# Fitting an antibody Fv to the BTB domain of Kelch-like protein 22

A histidine on a loop of the target, the BTB domain of mouse Kelch-like protein 22, meets both chains of the starting antibody Fv. The heavy chain (HC) hydrogen-bonds to its backbone, while the light chain (LC) gathers around it.

Target sequence: FDVVLVVEGKHIEAHRILLAASCDYFRGMFAGGLKEMEQEEVLIHGVSYNAMCQILHFIYTSELELSL

Starting design: VH: QVQLVQSGAEVKKPGASVKVSCKASGYTLTMYAIHWVRQAPGQGLEWMGWINPDFGSTNYAQKVQGRVTMTADTSTSTAYMDLRSLRSDDTAVYYCARGIPNGELDVWGQGTTVTVSS VL: DIVMTQTPLSLSVTPGQPASISCKSSQSVLFKKNLNVLYWYLQKPGQPPQLLIYEASKRASGVPDRFSGSGSGTDFTLKISRVEAEDVGIYYCMQALQDPFTFGQGTKVEIK

Every structure and effect on binding described here comes from computation, not experiment. Numbering is sequential along each chain. Binder residues carry an HC or LC label, and unlabelled residues belong to the target. Each trial makes swaps in the template, the best design so far.

## Trial 1: HC T30L/N52L/N102H

HC Thr30 hydrogen-bonds to Asp24 and Tyr25, HC Asn52 bonds to the Gly46 backbone, and HC Asn102 grazes Leu43 and His45. In the prediction, this mutant looks like a step backward.

The binder adopts a different pose, with HC Leu30 on Cys53 and HC His102 against Ser62 and Leu64. Losing polar anchors may release the original arrangement.

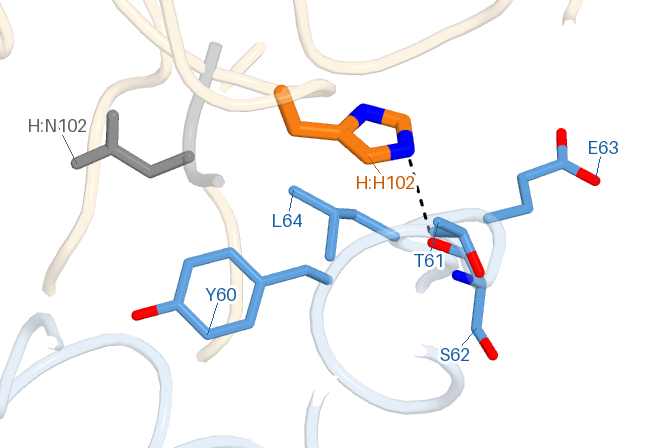
HC N102H near Ser62 and Leu64, with the old binder laid onto the new pose (old side chain gray, new orange, target residues blue). Here and below, any dashes link polar atoms that lie close in one sampled model; the text follows the consensus of the predictions, so the two can differ.

## Trial 2: HC Y32F/S57N/I100T and LC Q98E

HC Tyr32 brushes Tyr25 and Gly28, HC Ser57 brushes Gly46 and Val47, and LC Gln98 skims His45. HC Ile100 has no lasting partner. The predicted change in binding is a large increase, and this design becomes the template.

HC Asn57 now rests on Ala51, and HC Asp54 settles against Asp24, while the other new residues make only glancing contacts. A closer fit of CDR-H2 is plausible, although no swap is tested alone.

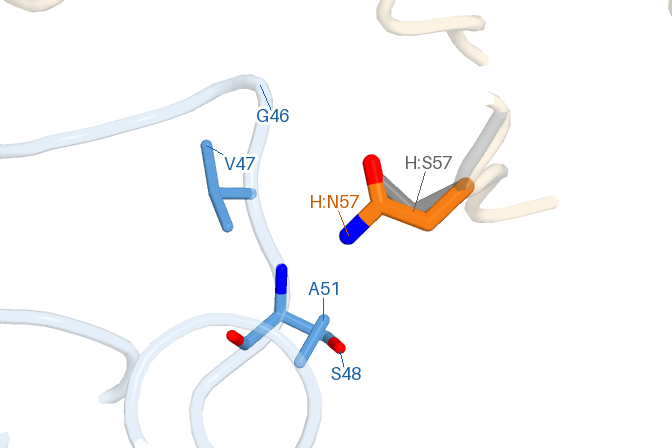
HC S57N beside Val47, Ser48 and Ala51.

## Trial 3: HC M31S/T100D/P101A and LC F101V

HC Met31 covers Asp24 and Gly28, HC Thr100 skims Lys35, Glu36 and His45, HC Pro101 meets Met29 and Glu36, and LC Phe101 leans on His45. With these swaps in the binder, predicted affinity falls.

HC Ala101 keeps the backbone bond to His45, but LC Ala96 loses its own. HC Ser31 and LC Val101 scarcely reach the target, suggesting that smaller side chains leave gaps.

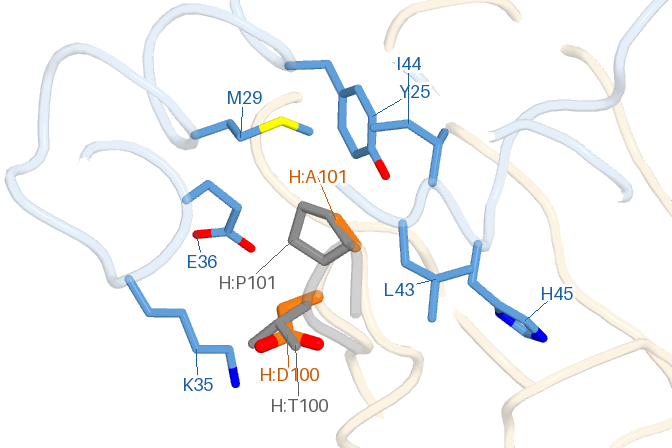
HC T100D/P101A near Met29, Glu36 and His45.

## Trial 4: HC F55I/N57I and LC E55W

HC Phe55 occupies a hydrophobic patch formed by Cys23, Tyr25, Phe26, Val47 and Ile55. HC Asn57 touches Ala51, and LC Glu55 forms a salt bridge with Lys35. For this variant, modelled binding is far lower.

No reliable pose emerges. Removing both the ring and the charge pair may be responsible.

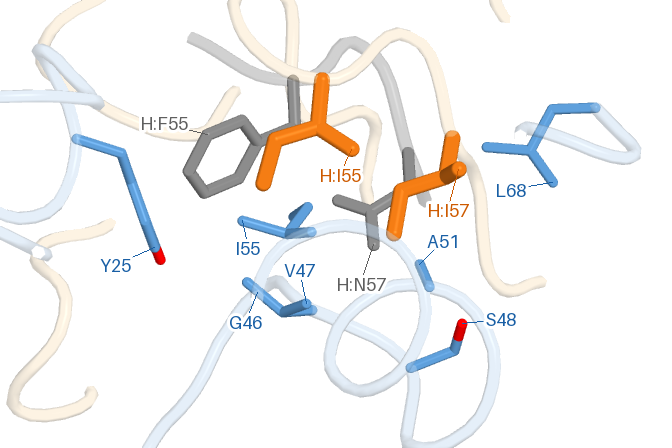
HC F55I/N57I with Tyr25, Val47 and Ala51.

## Trial 5: HC F55Y/P101N and LC L97N

HC Phe55 sits in the hydrophobic patch, HC Pro101 pairs with the His45 backbone, and LC Leu97 grazes Leu43 and His45. The swaps are predicted to render the binder far less potent than the template.

The complex is too uncertain to read contacts from. All three swaps add polarity, which could be costly against nonpolar surfaces.

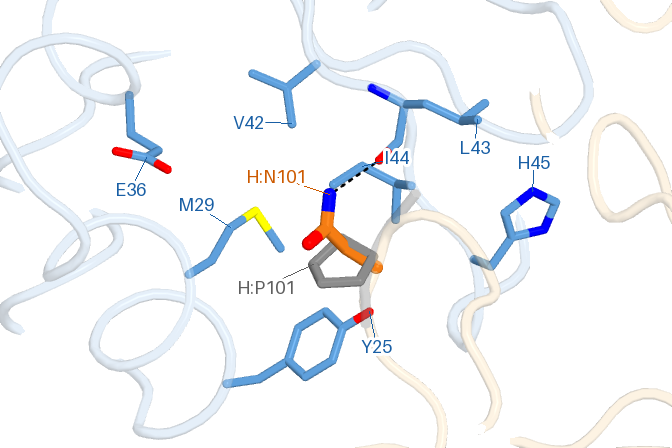
HC P101N with Met29, Glu36 and His45.

## Trial 6: HC M31L/F55M/N102H and LC V37F

HC Met31 lies on Asp24 and Gly28, HC Phe55 on the patch, and LC Val37 on Leu43. HC Asn102 touches Lys35 and Glu36 and hydrogen-bonds to Gln39 and the Leu43 backbone. As modelled, the mutant looks like a large step backward.

HC Met55 still spans the patch, but HC His102 makes neither hydrogen bond. Bonds to Tyr25, His11 and His45 also disappear, so a weakened polar network may contribute.

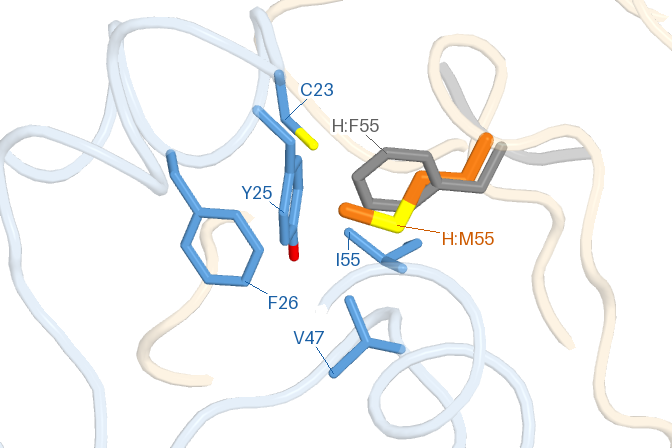
HC F55M among Cys23, Tyr25, Phe26, Val47 and Ile55.

## Trial 7: HC D54A/N102Y and LC F31V

HC Asp54 bonds to the backbone of Asp24 and Tyr25, HC Asn102 bonds to that of Leu43, and LC Phe31 covers Val6 and Leu43. The computed change in binding is a large decrease.

The binder finds no dependable placement, perhaps because two side chains that grip the target backbone go at once.

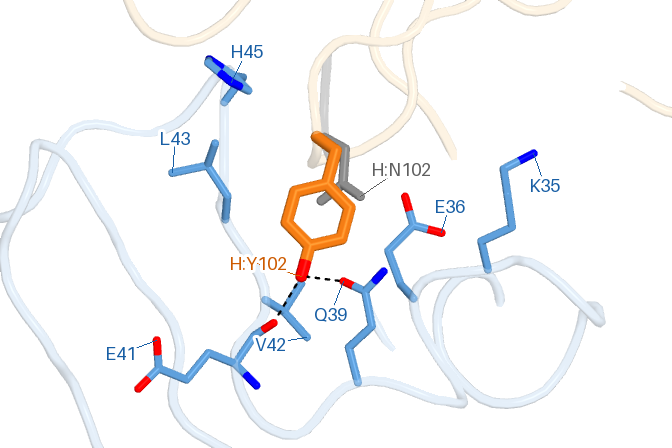
HC N102Y with Glu36, Gln39 and Leu43.

## Trial 8: HC T30Y/D54Y/E104Y

HC Thr30 and HC Asp54 hold Asp24 and Tyr25, while HC Glu104 pairs with Lys35. When the three tyrosines go in, predicted affinity roughly holds, and the template stays.

HC Tyr30 still bonds to Asp24, HC Tyr54 lies against Cys23 and Tyr25, and HC Tyr104 bonds to Glu36. These contacts may offset the lost backbone bonds and salt bridge.

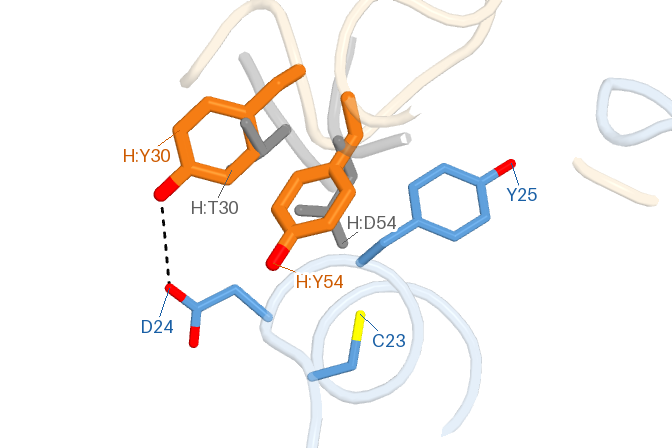
HC T30Y/D54Y beside Cys23, Asp24 and Tyr25.

## Trial 9: HC A33P/N57S/E104A

HC Ala33 brushes Tyr25 and Gly46, HC Asn57 rests on Ala51, and HC Glu104 pairs with Lys35. For this combination, predicted binding is far lower.

HC Pro33 fits more closely, but HC Ser57 only grazes Ala51 and HC Ala104 has no partner. Hydrogen bonds to Leu43 and His45 also vanish, and these losses probably outweigh the gain.

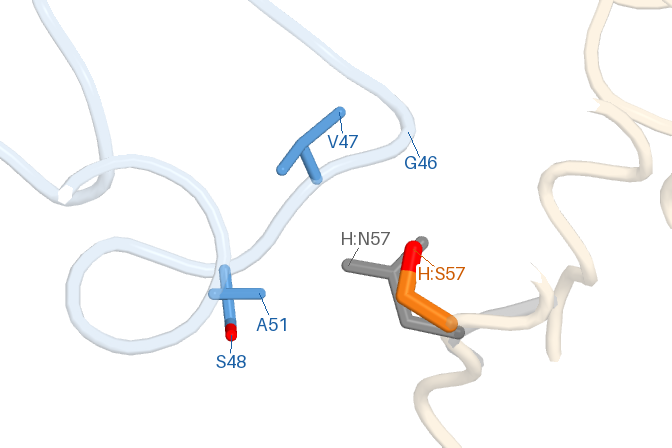
HC N57S near Gly46, Val47 and Ala51.

## Trial 10: HC P101V/N102M/G103H

In CDR-H3, HC Pro101 and HC Asn102 bond to the backbone at His45 and Leu43 respectively, and HC Gly103 skims His45. The swaps are expected to leave the binder far less potent.

No trustworthy pose results. Proline restricts a backbone and glycine permits unusual turns, so replacing both may reshape the loop.

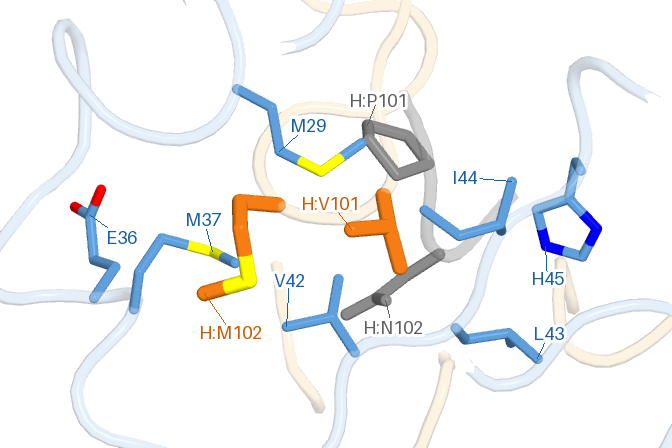
HC P101V/N102M with Met29, Leu43 and His45.

## Trial 11: LC L97D

LC Leu97, in CDR-L3, only grazes Leu43 and His45. In the prediction, the mutant looks like a wash, and it is not kept.

LC Asp97 touches the same pair just as lightly, which suggests that this side chain contributes little.

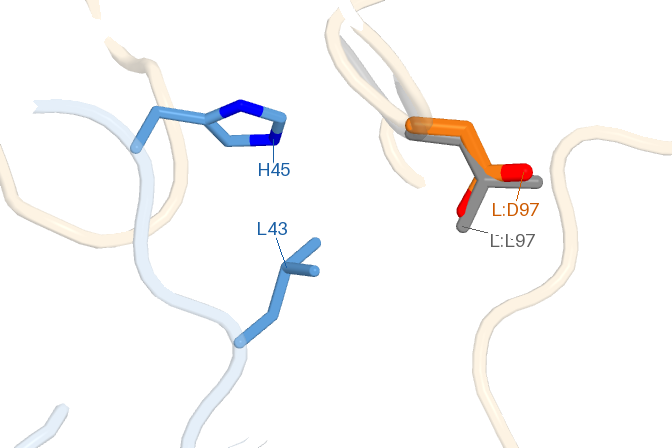
LC L97D near Leu43 and His45.

## Trial 12: HC W50Y and LC Y54R/D99S/F101Y

HC Trp50 covers Gly46 and Val47, and the framework residue LC Tyr54 brushes Lys35. LC Asp99 bonds to His45, which LC Phe101 flanks. The predicted change in binding is a steep decrease.

The pose is unresolved, so contacts cannot explain the result. Disturbing several partners of the His45 loop together is a possible cause.

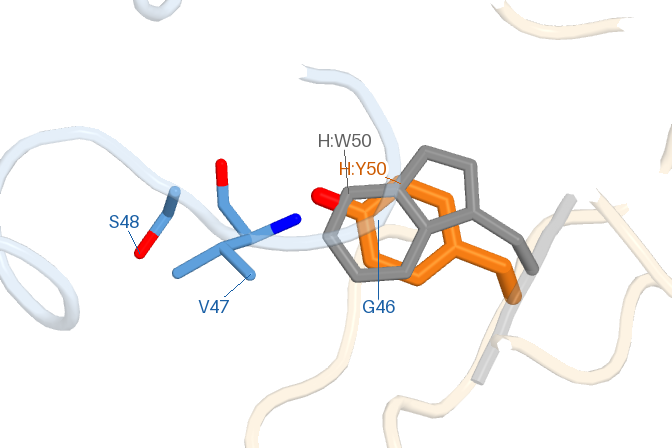
HC W50Y with Gly46, Val47 and Ser48.

## Trial 13: HC E104R

HC Glu104, in CDR-H3, forms a salt bridge with Lys35. When arginine takes its place, predicted affinity rises, and the swap joins the template.

HC Arg104 pairs with neighbouring Glu36 instead. HC Met31 gains packing against Arg27, HC Asn52 against Tyr25, and HC Thr100 against Leu34. A salt bridge to Glu36 seems to seat the binder better than one to Lys35.

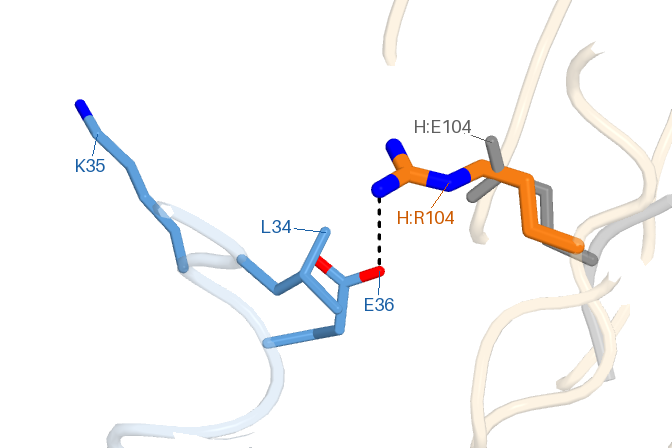
HC E104R beside Leu34, Lys35 and Glu36.

## Trial 14: LC F31W/A96G/D99E

LC Phe31 lies across the strand residues Val6, Val42 and Leu43, while LC Asp99 and the LC Ala96 backbone bond to His45. For this variant, modelled binding is higher, and all three swaps carry forward.

LC Trp31 extends to Glu41, both His45 bonds persist, and LC Glu99 also presses against the histidine. HC Asn57 gains a bond to the Ser48 backbone. Although some packing is lost elsewhere, the larger side chains may cover the site better.

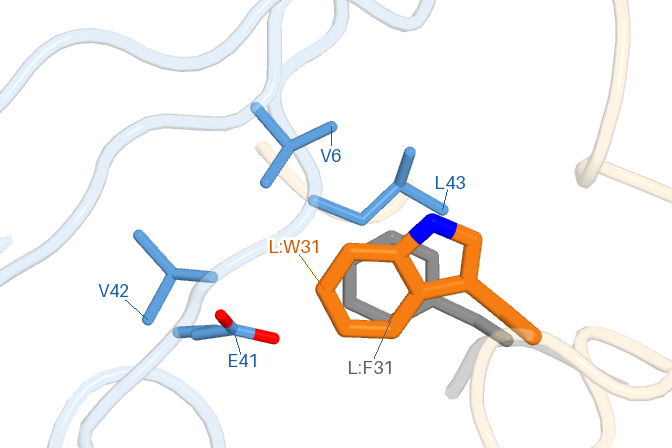
LC F31W against Val6, Glu41, Val42 and Leu43.

## Trial 15: HC T100W

HC Thr100 rests against Leu34. Tryptophan here is predicted to render the binder far less potent.

HC Trp100 still touches Leu34, but HC Asn102 loses its bond to the Leu43 backbone. The bulky ring probably displaces CDR-H3.

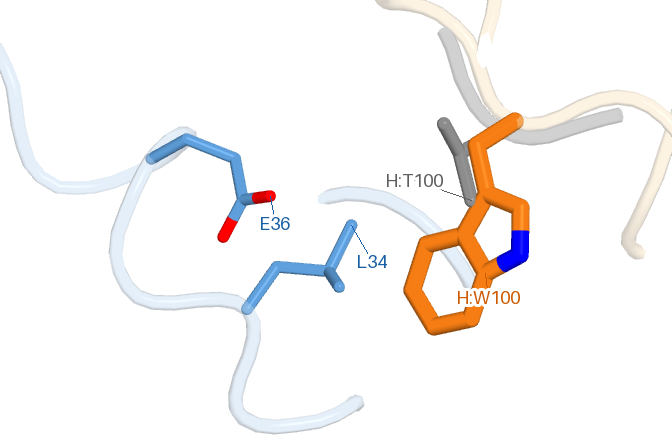
HC T100W near Leu34 and Glu36.

## Trial 16: HC T28H/T30N/N52S/R104K

HC Thr28 skims Asp24, HC Thr30 bonds to Asp24 and Tyr25, HC Asn52 bridges Tyr25 and Gly46, and HC Arg104 pairs with Glu36. As computed, the mutant looks like a major setback.

No convincing pose is found. Hydrogen bonds depend on reach and angle, so even mild swaps may add up.

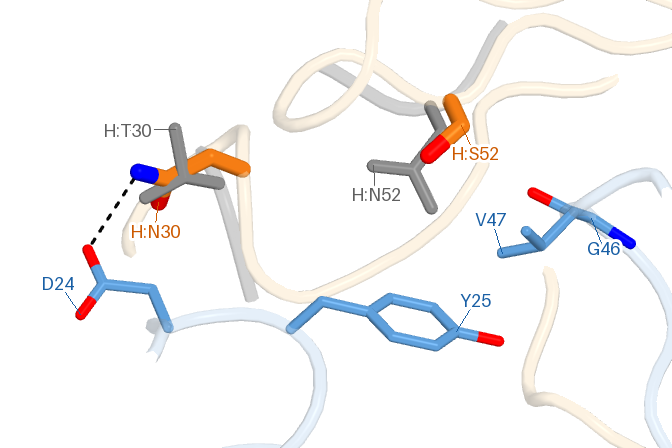
HC T30N/N52S with Asp24, Tyr25 and Gly46.

## Trial 17: HC F55M

HC Phe55, in CDR-H2, spans the hydrophobic patch. The modelled change in binding is a large decrease.

HC Met55 keeps Val47 and Ile55 but lets go of Cys23, Tyr25 and Phe26, and HC Asn57 loses its Ser48 bond. Methionine can span the patch, as in trial 6, but a flexible chain probably holds it less firmly than a flat ring.

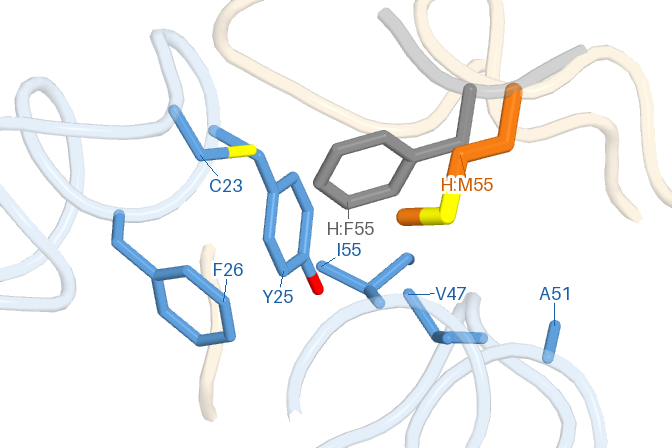
HC F55M with Cys23, Tyr25, Phe26, Val47 and Ile55.

## Trial 18: LC F101T

LC Phe101, in CDR-L3, leans on His45. When threonine replaces it, predicted affinity falls.

LC Thr101 makes no lasting contact, LC Glu99 stops pressing on His45, and HC Asn57 loses its Ser48 bond. The ring appears to help enclose the histidine.

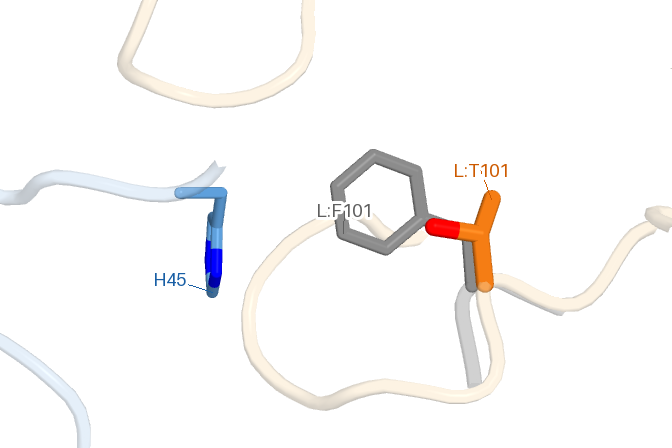
LC F101T near His45.

## What the target wants from a binder

The best design comes from trial 14 and carries HC Y32F/S57N/I100T/E104R and LC F31W/A96G/Q98E/D99E. It is predicted to bind far better than the start, with a confidently modelled interface.

Final design: VH: QVQLVQSGAEVKKPGASVKVSCKASGYTLTMFAIHWVRQAPGQGLEWMGWINPDFGNTNYAQKVQGRVTMTADTSTSTAYMDLRSLRSDDTAVYYCARGTPNGRLDVWGQGTTVTVSS VL: DIVMTQTPLSLSVTPGQPASISCKSSQSVLWKKNLNVLYWYLQKPGQPPQLLIYEASKRASGVPDRFSGSGSGTDFTLKISRVEAEDVGIYYCMQGLEEPFTFGQGTKVEIK

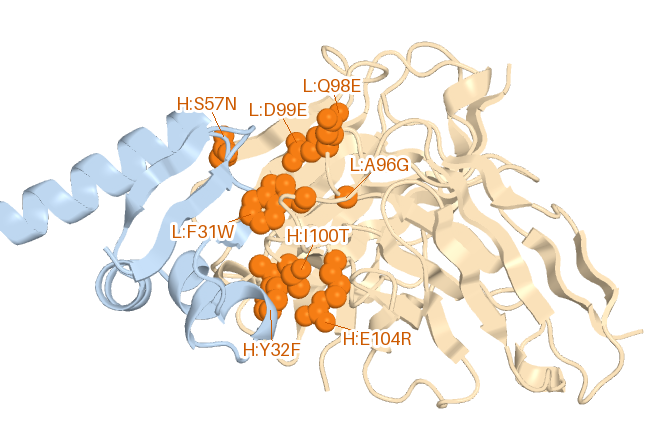
The final complex, with the target pale blue, the binder pale orange, and side chains that differ from the start as orange spheres.

Single swaps give the clearest guidance. The predictions favor phenylalanine at HC 55 for the hydrophobic patch, phenylalanine at LC 101 beside His45, arginine at HC 104 for Glu36, and a compact residue such as threonine at HC 100.

Grouped swaps give more tentative support to tryptophan at LC 31 and HC 50 for broad packing, glutamate at LC 99 for His45, and proline at HC 101 for loop shape. They also favor asparagines at HC 52, 57 and 102, each hydrogen-bonding to the target backbone.

The predictions argue against crowding CDR-H3, trimming the aromatic anchors, or giving up backbone hydrogen bonds without new contacts in return.